The target was primosomal replication protein N from Alcaligenaceae, or possibly one domain of it. Its binding site lay mostly across β-strands and their neighbouring loops, with an exposed tryptophan among a mix of hydrophobic, polar and acidic side chains. The binder was a 121-residue nanobody. All structures and effects described here were computed, and none was measured by experiment.

Target sequence: MNHLRFQGWVVSVNPLRYSPAGVAVCEIVLQHDSTVQQASLPRQLSFEVDAIAMGDTAVLLSSLEIGQFIDIHGFIAPLRKSSSRLILHIQSFQTPNAAPNVLV

Starting nanobody: QVQLQESGGGLVQPGGSLRLSCAASGFPLSGYSMSWVRQAPGEGREWVSTIASKTGTAYYADSVEGRFTIARDNVKNTLYLLMDSLKSDDTAVYYCARLERLSKYSGQMYWGQGTQVTVSS

Predicted starting complex, target first:
């Protein structure tokens, strides 16, 4: 089993690109802040993580703005089998409910 | 220097309304997506709302959708959270927050000091 849920603010969105096979690819960076329990003690987490989406999900991801908050479902794996660096692979994501802008 | 200062919190009865303000200095609000985040006693921080910098589109957590409104005044450089139909579950310290992109791979969250909202029946 390799399934995770993750939340964060968008730090960057790379331009949409296409693989040699024609598959859409979008890479982003997320900032995560949370408090977790580890060994029954609270631990504050604050870190950035690289994420990638492919196909239709990549097209949707490419329209996000910096500072936008998202909730993802996906899995963790290296980008390439030779890499030791793990990234988030986004299978789906949700942006929360949108409403018209109100200026006061 | 980037500074965020929240105000407008207080004690209110259920069903009541409040307007929170976040005065920003050191940067123009129009250039950044801005968020409200809250923290109830003994709980982690909960994202509440974001206003996107480019589109001005407002986004809301399910728990507040239809009751809260995020807004900004670029002339006064102030972010607002208009809270209606308040419930006891809305009791928390409310922070405004900004993500700053430091590099392609790195960001920093700027937080205000927070303002207490208490909904008491």
């Amino acid at each position: 089993m390799n399934h995770l849920r993750f939340q964060g603010w968008v730090v960057s969105v790379n331009p949409l690109r296409y693989s040699p096979a024609g598959v859409a690819v979008c890479e982003i960076v997320l900032q995560h802040d949370s408090t977790v329990q580890q060994a029954s003690l609270p631990r504050q987490l604050s870190f950035e993580v690289d994420a990638i989406a492919m196909g239709d999900t990549a097209v949707l991801l490419s329209s996000l703005e910096i500072g936008q908050f998202i909730d993802i479902h996906g899995f963790i794996a290296p980008l390439r089998k030779s890499s030791s660096r793990l990234i988030l692979h986004i299978q789906s994501f949700q942006t929360p409910n949108a409403a018209p802008n109100v200026l006061v | 220097q980037v500074q965020l200062q929240e105000s407008g919190g207080g004690l209110v009865q259920p069903g009541g309304s409040l307007r929170l303000s976040c005065a920003a200095s050191g940067f123009p609000l129009s250039g950044y997506s801005m968020s409200w985040v809250r923290q109830a006693p003994g709980e982690g921080r909960e994202w509440v709302s974001t206003i996107a910098s480019k589109t001005g589109t407002a986004y809301y957590a399910d728990s507040v959708e239809g009751r809260f409104t995020i807004a900004r005044d670029n002339v006064k450089n102030t972010l607002y959270l208009l809270m209606d139909s308040l419930k006891s579950d809305d009791t928390a310290v409310y922070y405004c927050a900004r993500l700053e992109r430091l590099s392609k791979y790195s960001g920093q969250m700027y937080w205000g000091q927070g303002t207490q909202v208490t909904v008491s029946s």

Residues were numbered sequentially along each chain, without an antibody numbering scheme. In the starting model, target Trp9 was surrounded by binder Val37, Trp47, Leu99 and Met109 and hydrogen-bonded to binder Ser35. CDR1 and CDR2 met the target around Glu65 and Ile66, while binder Ala58 and Tyr60 paired backbone to backbone with target Ala99 and Asn97. Each mutant was made from the incumbent, the best design up to that point, and compared with it. All substitutions were in the binder.

The first mutant had threonine in place of Ser33, lysine in place of Ser103 and methionine in place of Tyr105. Its complex was predicted to be looser than that of the starting design. Ser33 in CDR1 had hydrogen-bonded to the backbone of target Ile66, whereas the two CDR3 residues had only grazed the target. The mutant could not be placed reliably, and no single substitution could be blamed.

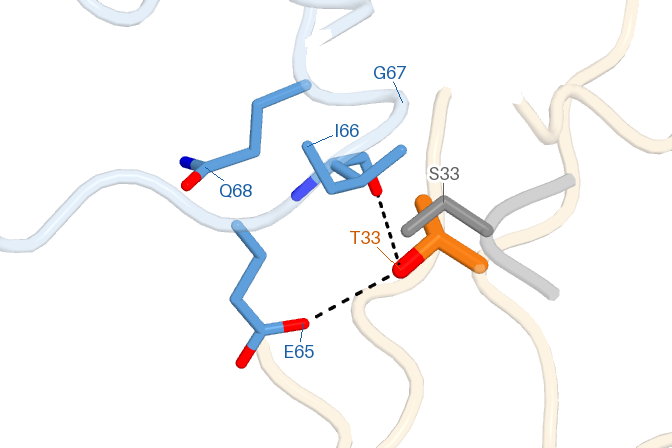
Threonine in place of Ser33 near target Glu65 to Gln68, with the old side chain gray, the new one orange and the target's residues blue. In every panel, a dashed line is a polar contact in that particular model; only those that persist from model to model count as bonds in the text.

Another mutant combined tyrosine in place of Ser35, asparagine in place of Ser106 and serine in place of Met109. It was expected to bind less strongly. Ser35 and Met109 had both engaged target Trp9, so the tryptophan may have been crowded on one side and uncovered on the other, though no trustworthy pose was available to confirm this.

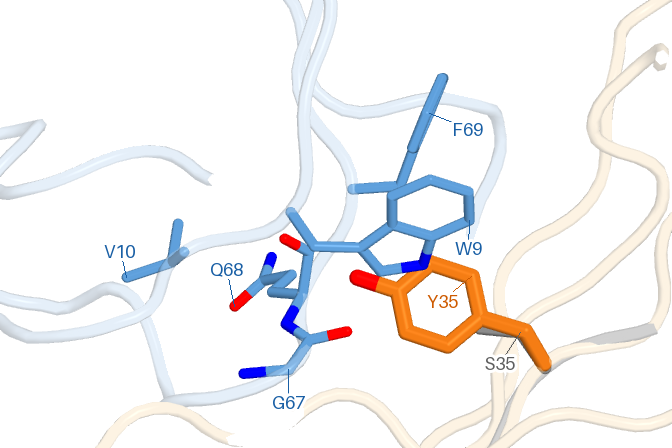
Tyrosine in place of Ser35, overlaid on the earlier design's pose, near target Trp9, Val10 and Phe69.

With tyrosine in place of Lys54 in CDR2, predicted affinity decreased. The lysine had made no lasting contact with the target and the mutant had no well-defined pose, so the contacts did not explain the loss.

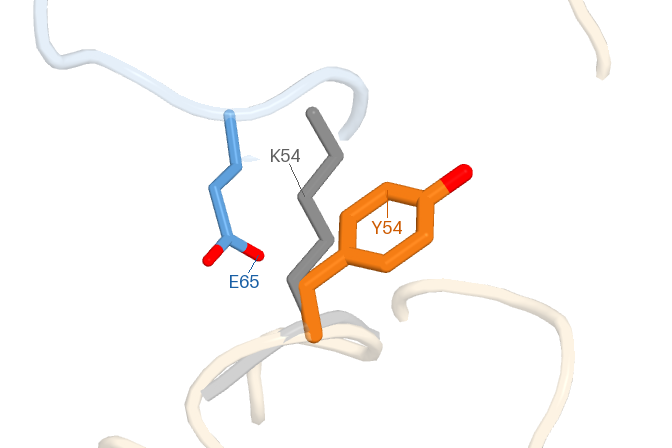
Tyrosine in place of Lys54, shown with target Glu65.

Alanine in place of Gly56 left the nanobody binding about like the incumbent, by prediction. This CDR2 glycine had only brushed target Asn101, and the added methyl group brought just a glancing contact with target Val104. The substitution was not kept.

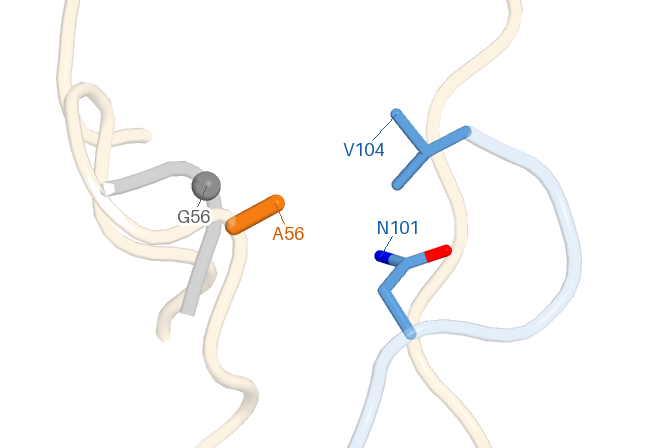
Alanine in place of Gly56 beside target Asn101 and Val104.

When it carried threonine in place of Met109, the binder was expected to underperform the incumbent. The CDR3 methionine had rested against target Trp9, Gln31 and Asp33. A short, branched, more polar threonine probably could not cover that surface, although the mutant's own position remained uncertain.

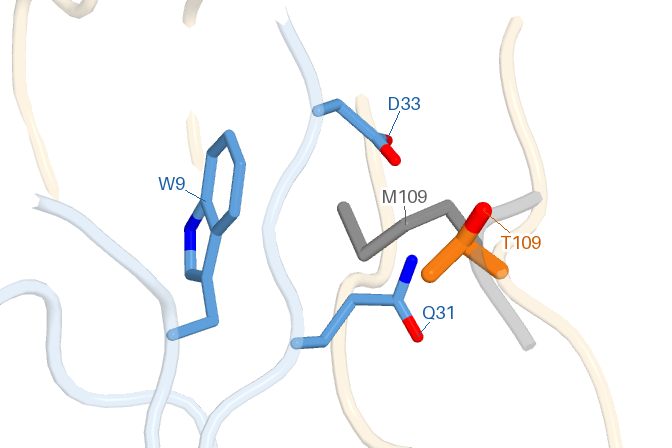
Threonine in place of Met109, overlaid on the earlier design's pose, with target Trp9, Gln31 and Asp33.

The mutant with glycine in place of Tyr105 was predicted to outbind the incumbent. The tyrosine in CDR3 had only skimmed target Val29, Glu48 and Asp50, so its ring had little contact to lose. With glycine there, binder Ser106 gained a backbone hydrogen bond to target Glu48, and binder Asp73 met target Val104, while binder Lys104 lost its backbone hydrogen bond to target Ser12. Glycine allows backbone angles that other residues disfavor, which may have let the loop settle against the strands. This mutant became the incumbent.

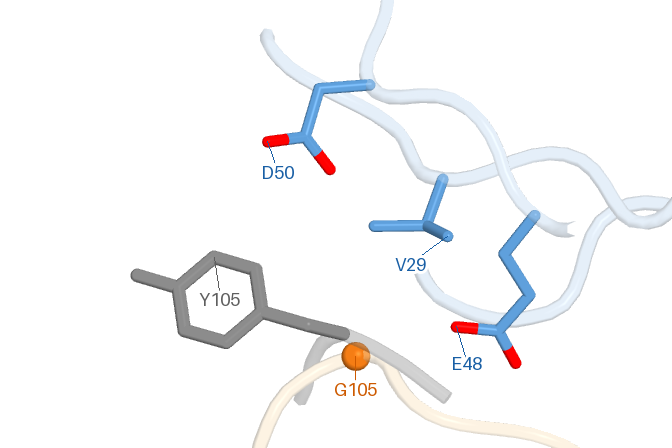
Glycine in place of Tyr105 near target Val29, Glu48 and Asp50.

The complex with a binder bearing arginine in place of Leu99 was computed to be far looser than the incumbent's. In the incumbent, this CDR3 leucine lay against target Val11 and Gln31. No dependable pose emerged for the mutant, but a long, charged side chain would plausibly be costly to bury where a compact hydrophobic one had fitted.

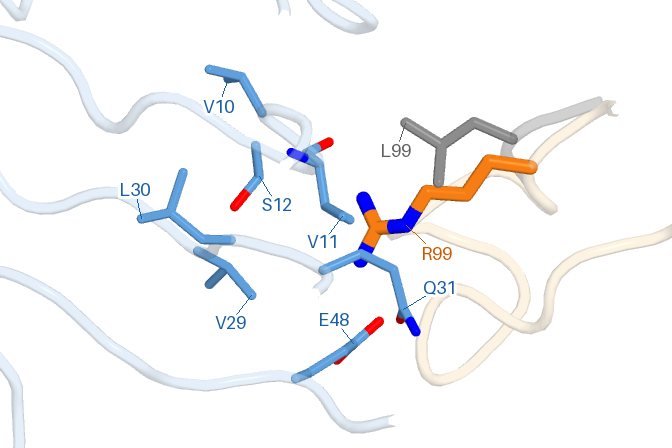
Arginine in place of Leu99, overlaid on the earlier design's pose, with target residues including Val11, Gln31 and Glu48.

The variant with tyrosine in place of Arg101 was modelled as binding about as strongly as the incumbent. The CDR3 arginine had leaned on target Val11, and the tyrosine kept that contact while also reaching target Ile66. Binder Tyr60 and Thr69 picked up target Ala99 and Val102 as well. The extra contacts brought no clear advantage, and Arg101 stayed.

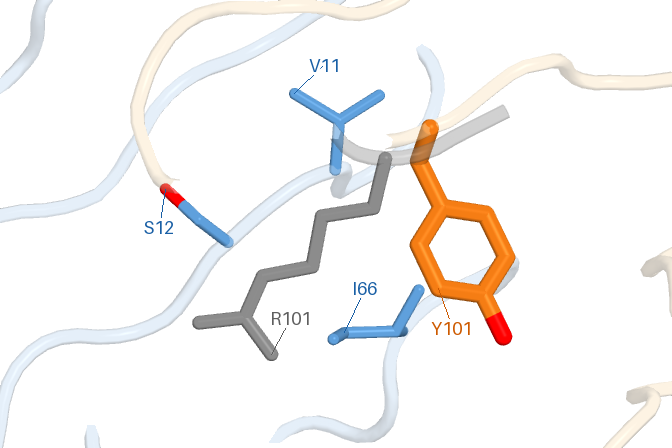
Tyrosine in place of Arg101 beside target Val11, Ser12 and Ile66.

Tyrosine in place of Lys54 was then tried on the Gly105 background, and computed affinity fell. Here the lysine had been in faint contact with target Glu65, and the mutant again lacked a reliable pose. Losing a positive charge near that acid might have mattered, but so slight a contact was a weak explanation.

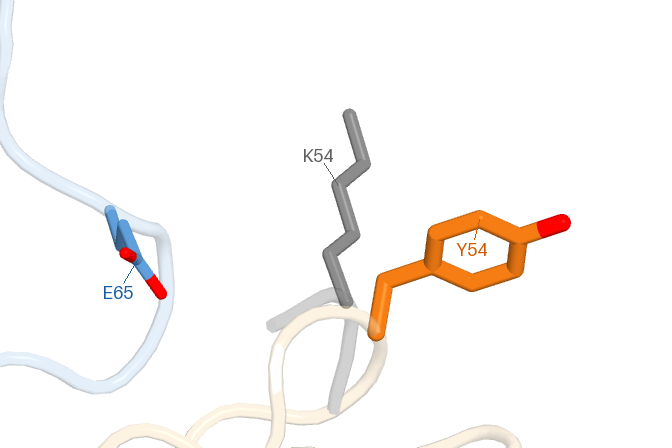
Tyrosine in place of Lys54, with target Glu65 alongside.

Given proline in place of Ser33, isoleucine in place of Ala52 and serine in place of Thr55, the nanobody ended up a far stronger predicted binder. Pro33 gave up serine's hydrogen bond to the backbone of target Ile66 and sat against target Gly67. In CDR2, Ala52 had reached only target Glu65, whereas Ile52 also covered Gly67 and Gln68. Ser55 let go of target Glu65, to which the threonine had hydrogen-bonded.

Elsewhere, binder Tyr60, Leu102 and Lys104 gained contact with target Ala99, Ile66 and Val29, respectively, while binder Glu65, Asp73 and Arg101 lost packing contacts. A glycine such as target Gly67 leaves the backbone exposed, and nonpolar side chains lying over it may have been worth more than the lost hydrogen bonds. The credit could not be divided among the substitutions, and all three passed into the new incumbent alongside Gly105.

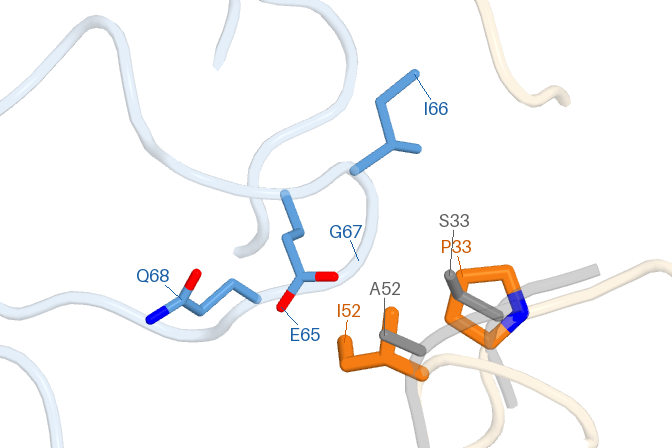
Isoleucine in place of Ala52 and proline in place of Ser33, with target Glu65, Ile66, Gly67 and Gln68.

With phenylalanine in place of Leu99, lysine in place of Leu102 and tryptophan in place of Met109 all included, the binder was expected to fall far short of the incumbent. Both aromatic residues kept the existing target partners, Trp109 added a hydrogen bond to target Asp33, and binder Arg101 formed a salt bridge with target Glu48. However, Lys102 lost the leucine's contact with target Ile66, binder Lys104 left target Val29, and binder Gly107 lost its backbone hydrogen bonds to target Gln31 and Ser46. The new polar contacts apparently did not make up for a less well seated CDR3.

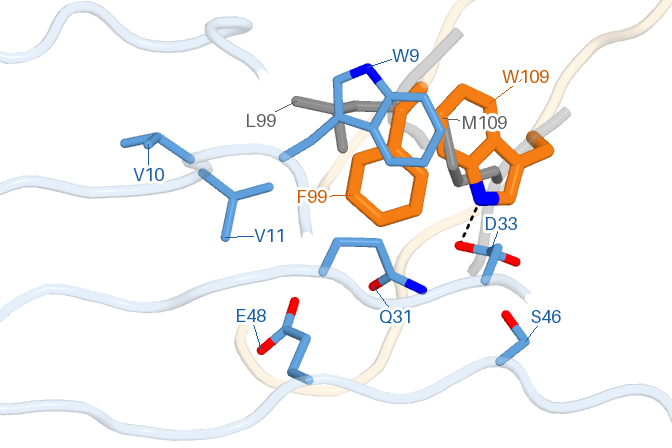
Tryptophan in place of Met109 and phenylalanine in place of Leu99, near target Trp9, Val11, Gln31 and Asp33.

The binder with methionine in place of Ser103 underperformed the incumbent by a wide predicted margin. Serine and methionine alike only brushed target Val11 and Glu48. Yet binder Leu102 came off target Ile66, and binder Gly107 again lost its hydrogen bonds to target Gln31 and Ser46, while binder Pro33 and Leu99 gained some packing. This suggested that a residue with little contact of its own could still govern the shape of the loop.

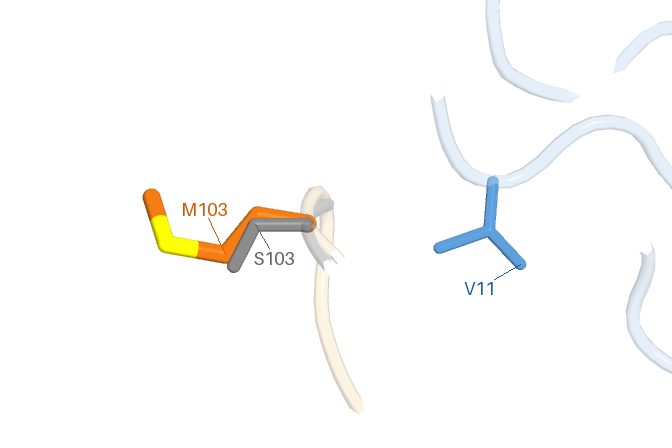
Methionine in place of Ser103 next to target Val11.

The next mutant had methionine in place of Ser35, phenylalanine in place of Tyr59 and lysine in place of Arg101. Its modelled complex was far looser than the incumbent's. Ser35 had both touched and hydrogen-bonded to target Trp9, Tyr59 had lain against target Gln68, Pro96 and Ala98, and Arg101 had been marginal. Putting a bulkier residue with no hydroxyl beside Trp9 was the least conservative change, but without a credible pose or a single mutant it remained only a suspect.

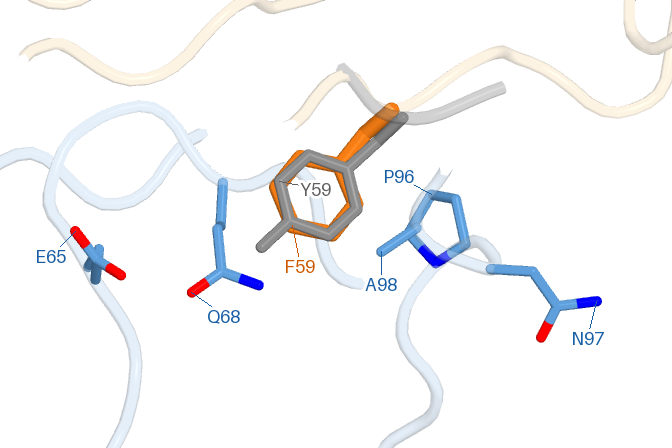
Phenylalanine in place of Tyr59 near target Gln68, Pro96, Asn97 and Ala98.

A variant with methionine in place of both Pro33 and Ile52, plus phenylalanine in place of Leu99, was predicted to bind much less strongly. The original residues had fitted around target Gly67 and against target Val11 and Gln31. Flexible methionines and a larger ring may have matched those surfaces poorly despite being hydrophobic, though their contacts could not be established.

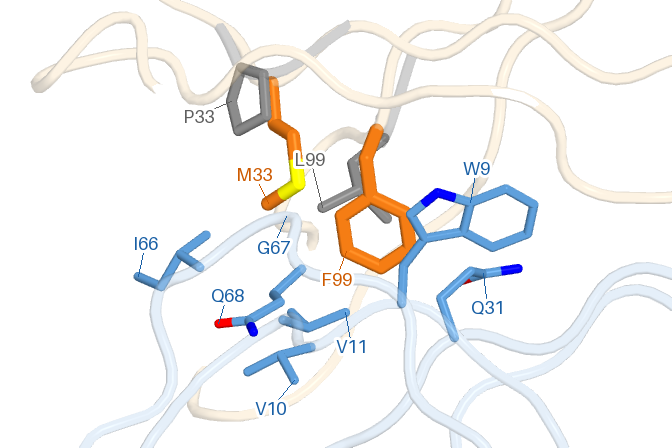
Phenylalanine in place of Leu99 and methionine in place of Pro33, overlaid on the earlier design's pose, near target Val11, Gln31 and Gly67.

As a result of phenylalanine in place of Tyr59, lysine in place of Gly105 and leucine in place of Met109, predicted affinity dropped sharply. In the incumbent, Gly105 made a backbone hydrogen bond to target Glu48, and Met109 spanned target Trp9, Gln31 and Asp33. Any attraction between the new lysine and Glu48 was evidently insufficient. The mutant had no settled pose, and the cause remained open.

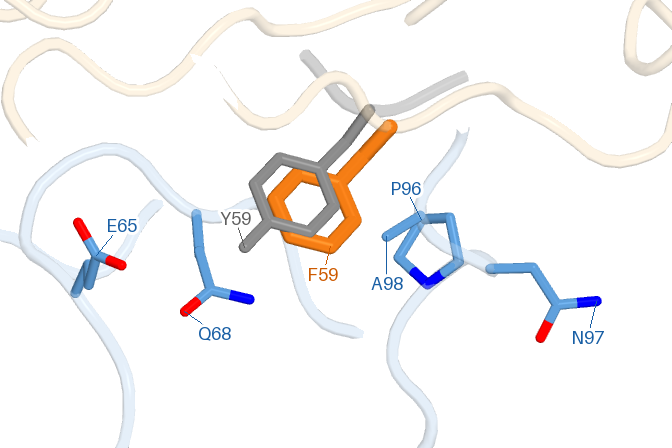
Phenylalanine in place of Tyr59, shown with target Glu65, Gln68 and Pro96 to Ala98.

Putting alanine in place of Pro33, serine in place of Ile52 and tyrosine in place of Gly105 produced a much weaker binder in the model. Ala33 still touched target Gly67, but Ser52 traded isoleucine's broad packing for a hydrogen bond to target Glu65, and Tyr105 lacked glycine's backbone bond to target Glu48. Binder Ser53 and Asp62 gained hydrogen bonds to target Glu65 and Asn97, while binder Ser35, Leu102 and Lys104 lost packing against target Trp9, Ile66 and Val29. Surface hydrogen bonds compete with water, which may be why they did not compensate.

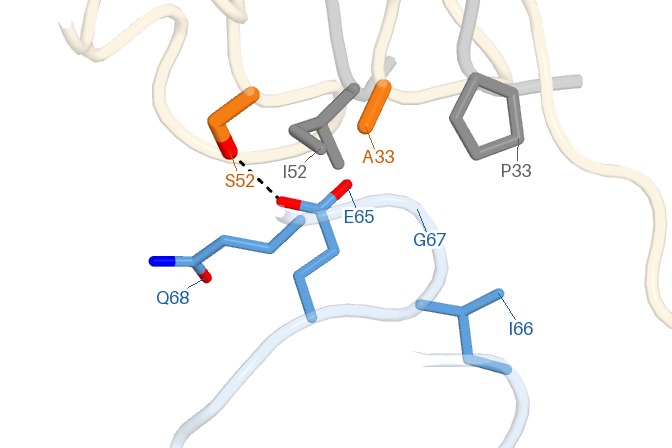
Serine in place of Ile52 and alanine in place of Pro33, with target Glu65 to Gln68.

Carrying tryptophan in place of Ala58 and tyrosine in place of both Gly105 and Gly107, the binder was expected to trail far behind the incumbent. All three small residues had bound through their backbones: Ala58 to target Ala99, Gly105 to target Glu48, and Gly107 to target Gln31, Ser46 and Phe47. Large rings probably hindered such close approach, although no convincing pose showed which mattered.

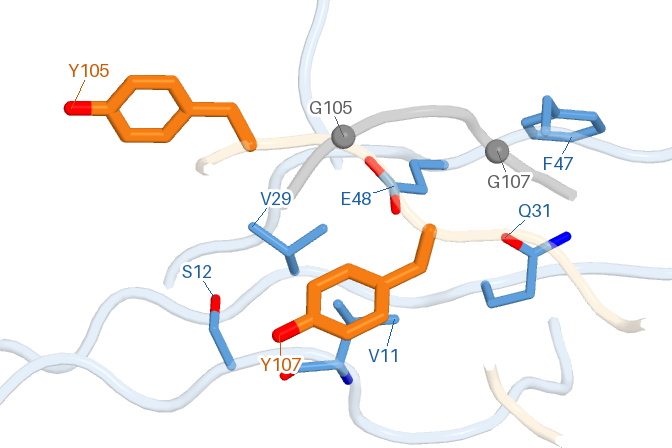
Tyrosine in place of Gly107 and Gly105, overlaid on the earlier design's pose, near target Val29, Gln31, Phe47 and Glu48.

The best design overall had proline in place of Ser33, isoleucine in place of Ala52, serine in place of Thr55 and glycine in place of Tyr105. It was predicted to bind far better than the starting nanobody, with moderate confidence in the modelled interface.

Final nanobody: QVQLQESGGGLVQPGGSLRLSCAASGFPLSGYPMSWVRQAPGEGREWVSTIISKSGTAYYADSVEGRFTIARDNVKNTLYLLMDSLKSDDTAVYYCARLERLSKGSGQMYWGQGTQVTVSS

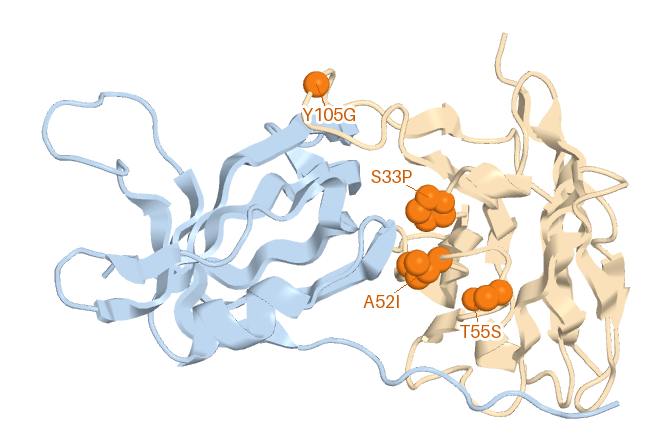
The whole final complex, with the target pale blue, the binder pale orange and the side chains that differ from the start as orange spheres.

The predictions favored a binder that enclosed target Trp9, with a small hydrogen-bonding Ser35 among hydrophobic Val37, Trp47 and Met109. Nearby, they favored leucine at binder position 99 against target Val11 and Gln31. Over target Glu65 to Gln68, the preferred combination included compact, nonpolar Pro33 and Ile52, with binder Leu102 on target Ile66 and binder Tyr59 bridging target Gln68 and Pro96. In CDR3, the models favored small residues at Ser103, Gly105 and Gly107, with the glycine backbones hydrogen-bonding to the target's strands at Gln31 and Ser46 to Glu48.

The single substitutions that the predictions disfavored were arginine at binder position 99, threonine at 109, methionine at 103 and, for unclear reasons, tyrosine at 54. Combinations that added bulk at 35, 99, 105 or 107 also fared poorly, whereas alanine at 56 and tyrosine at 101 were tolerated without benefit. Overall, the models preferred snug nonpolar packing and a closely seated CDR3 backbone to extra polar contacts gained at their expense.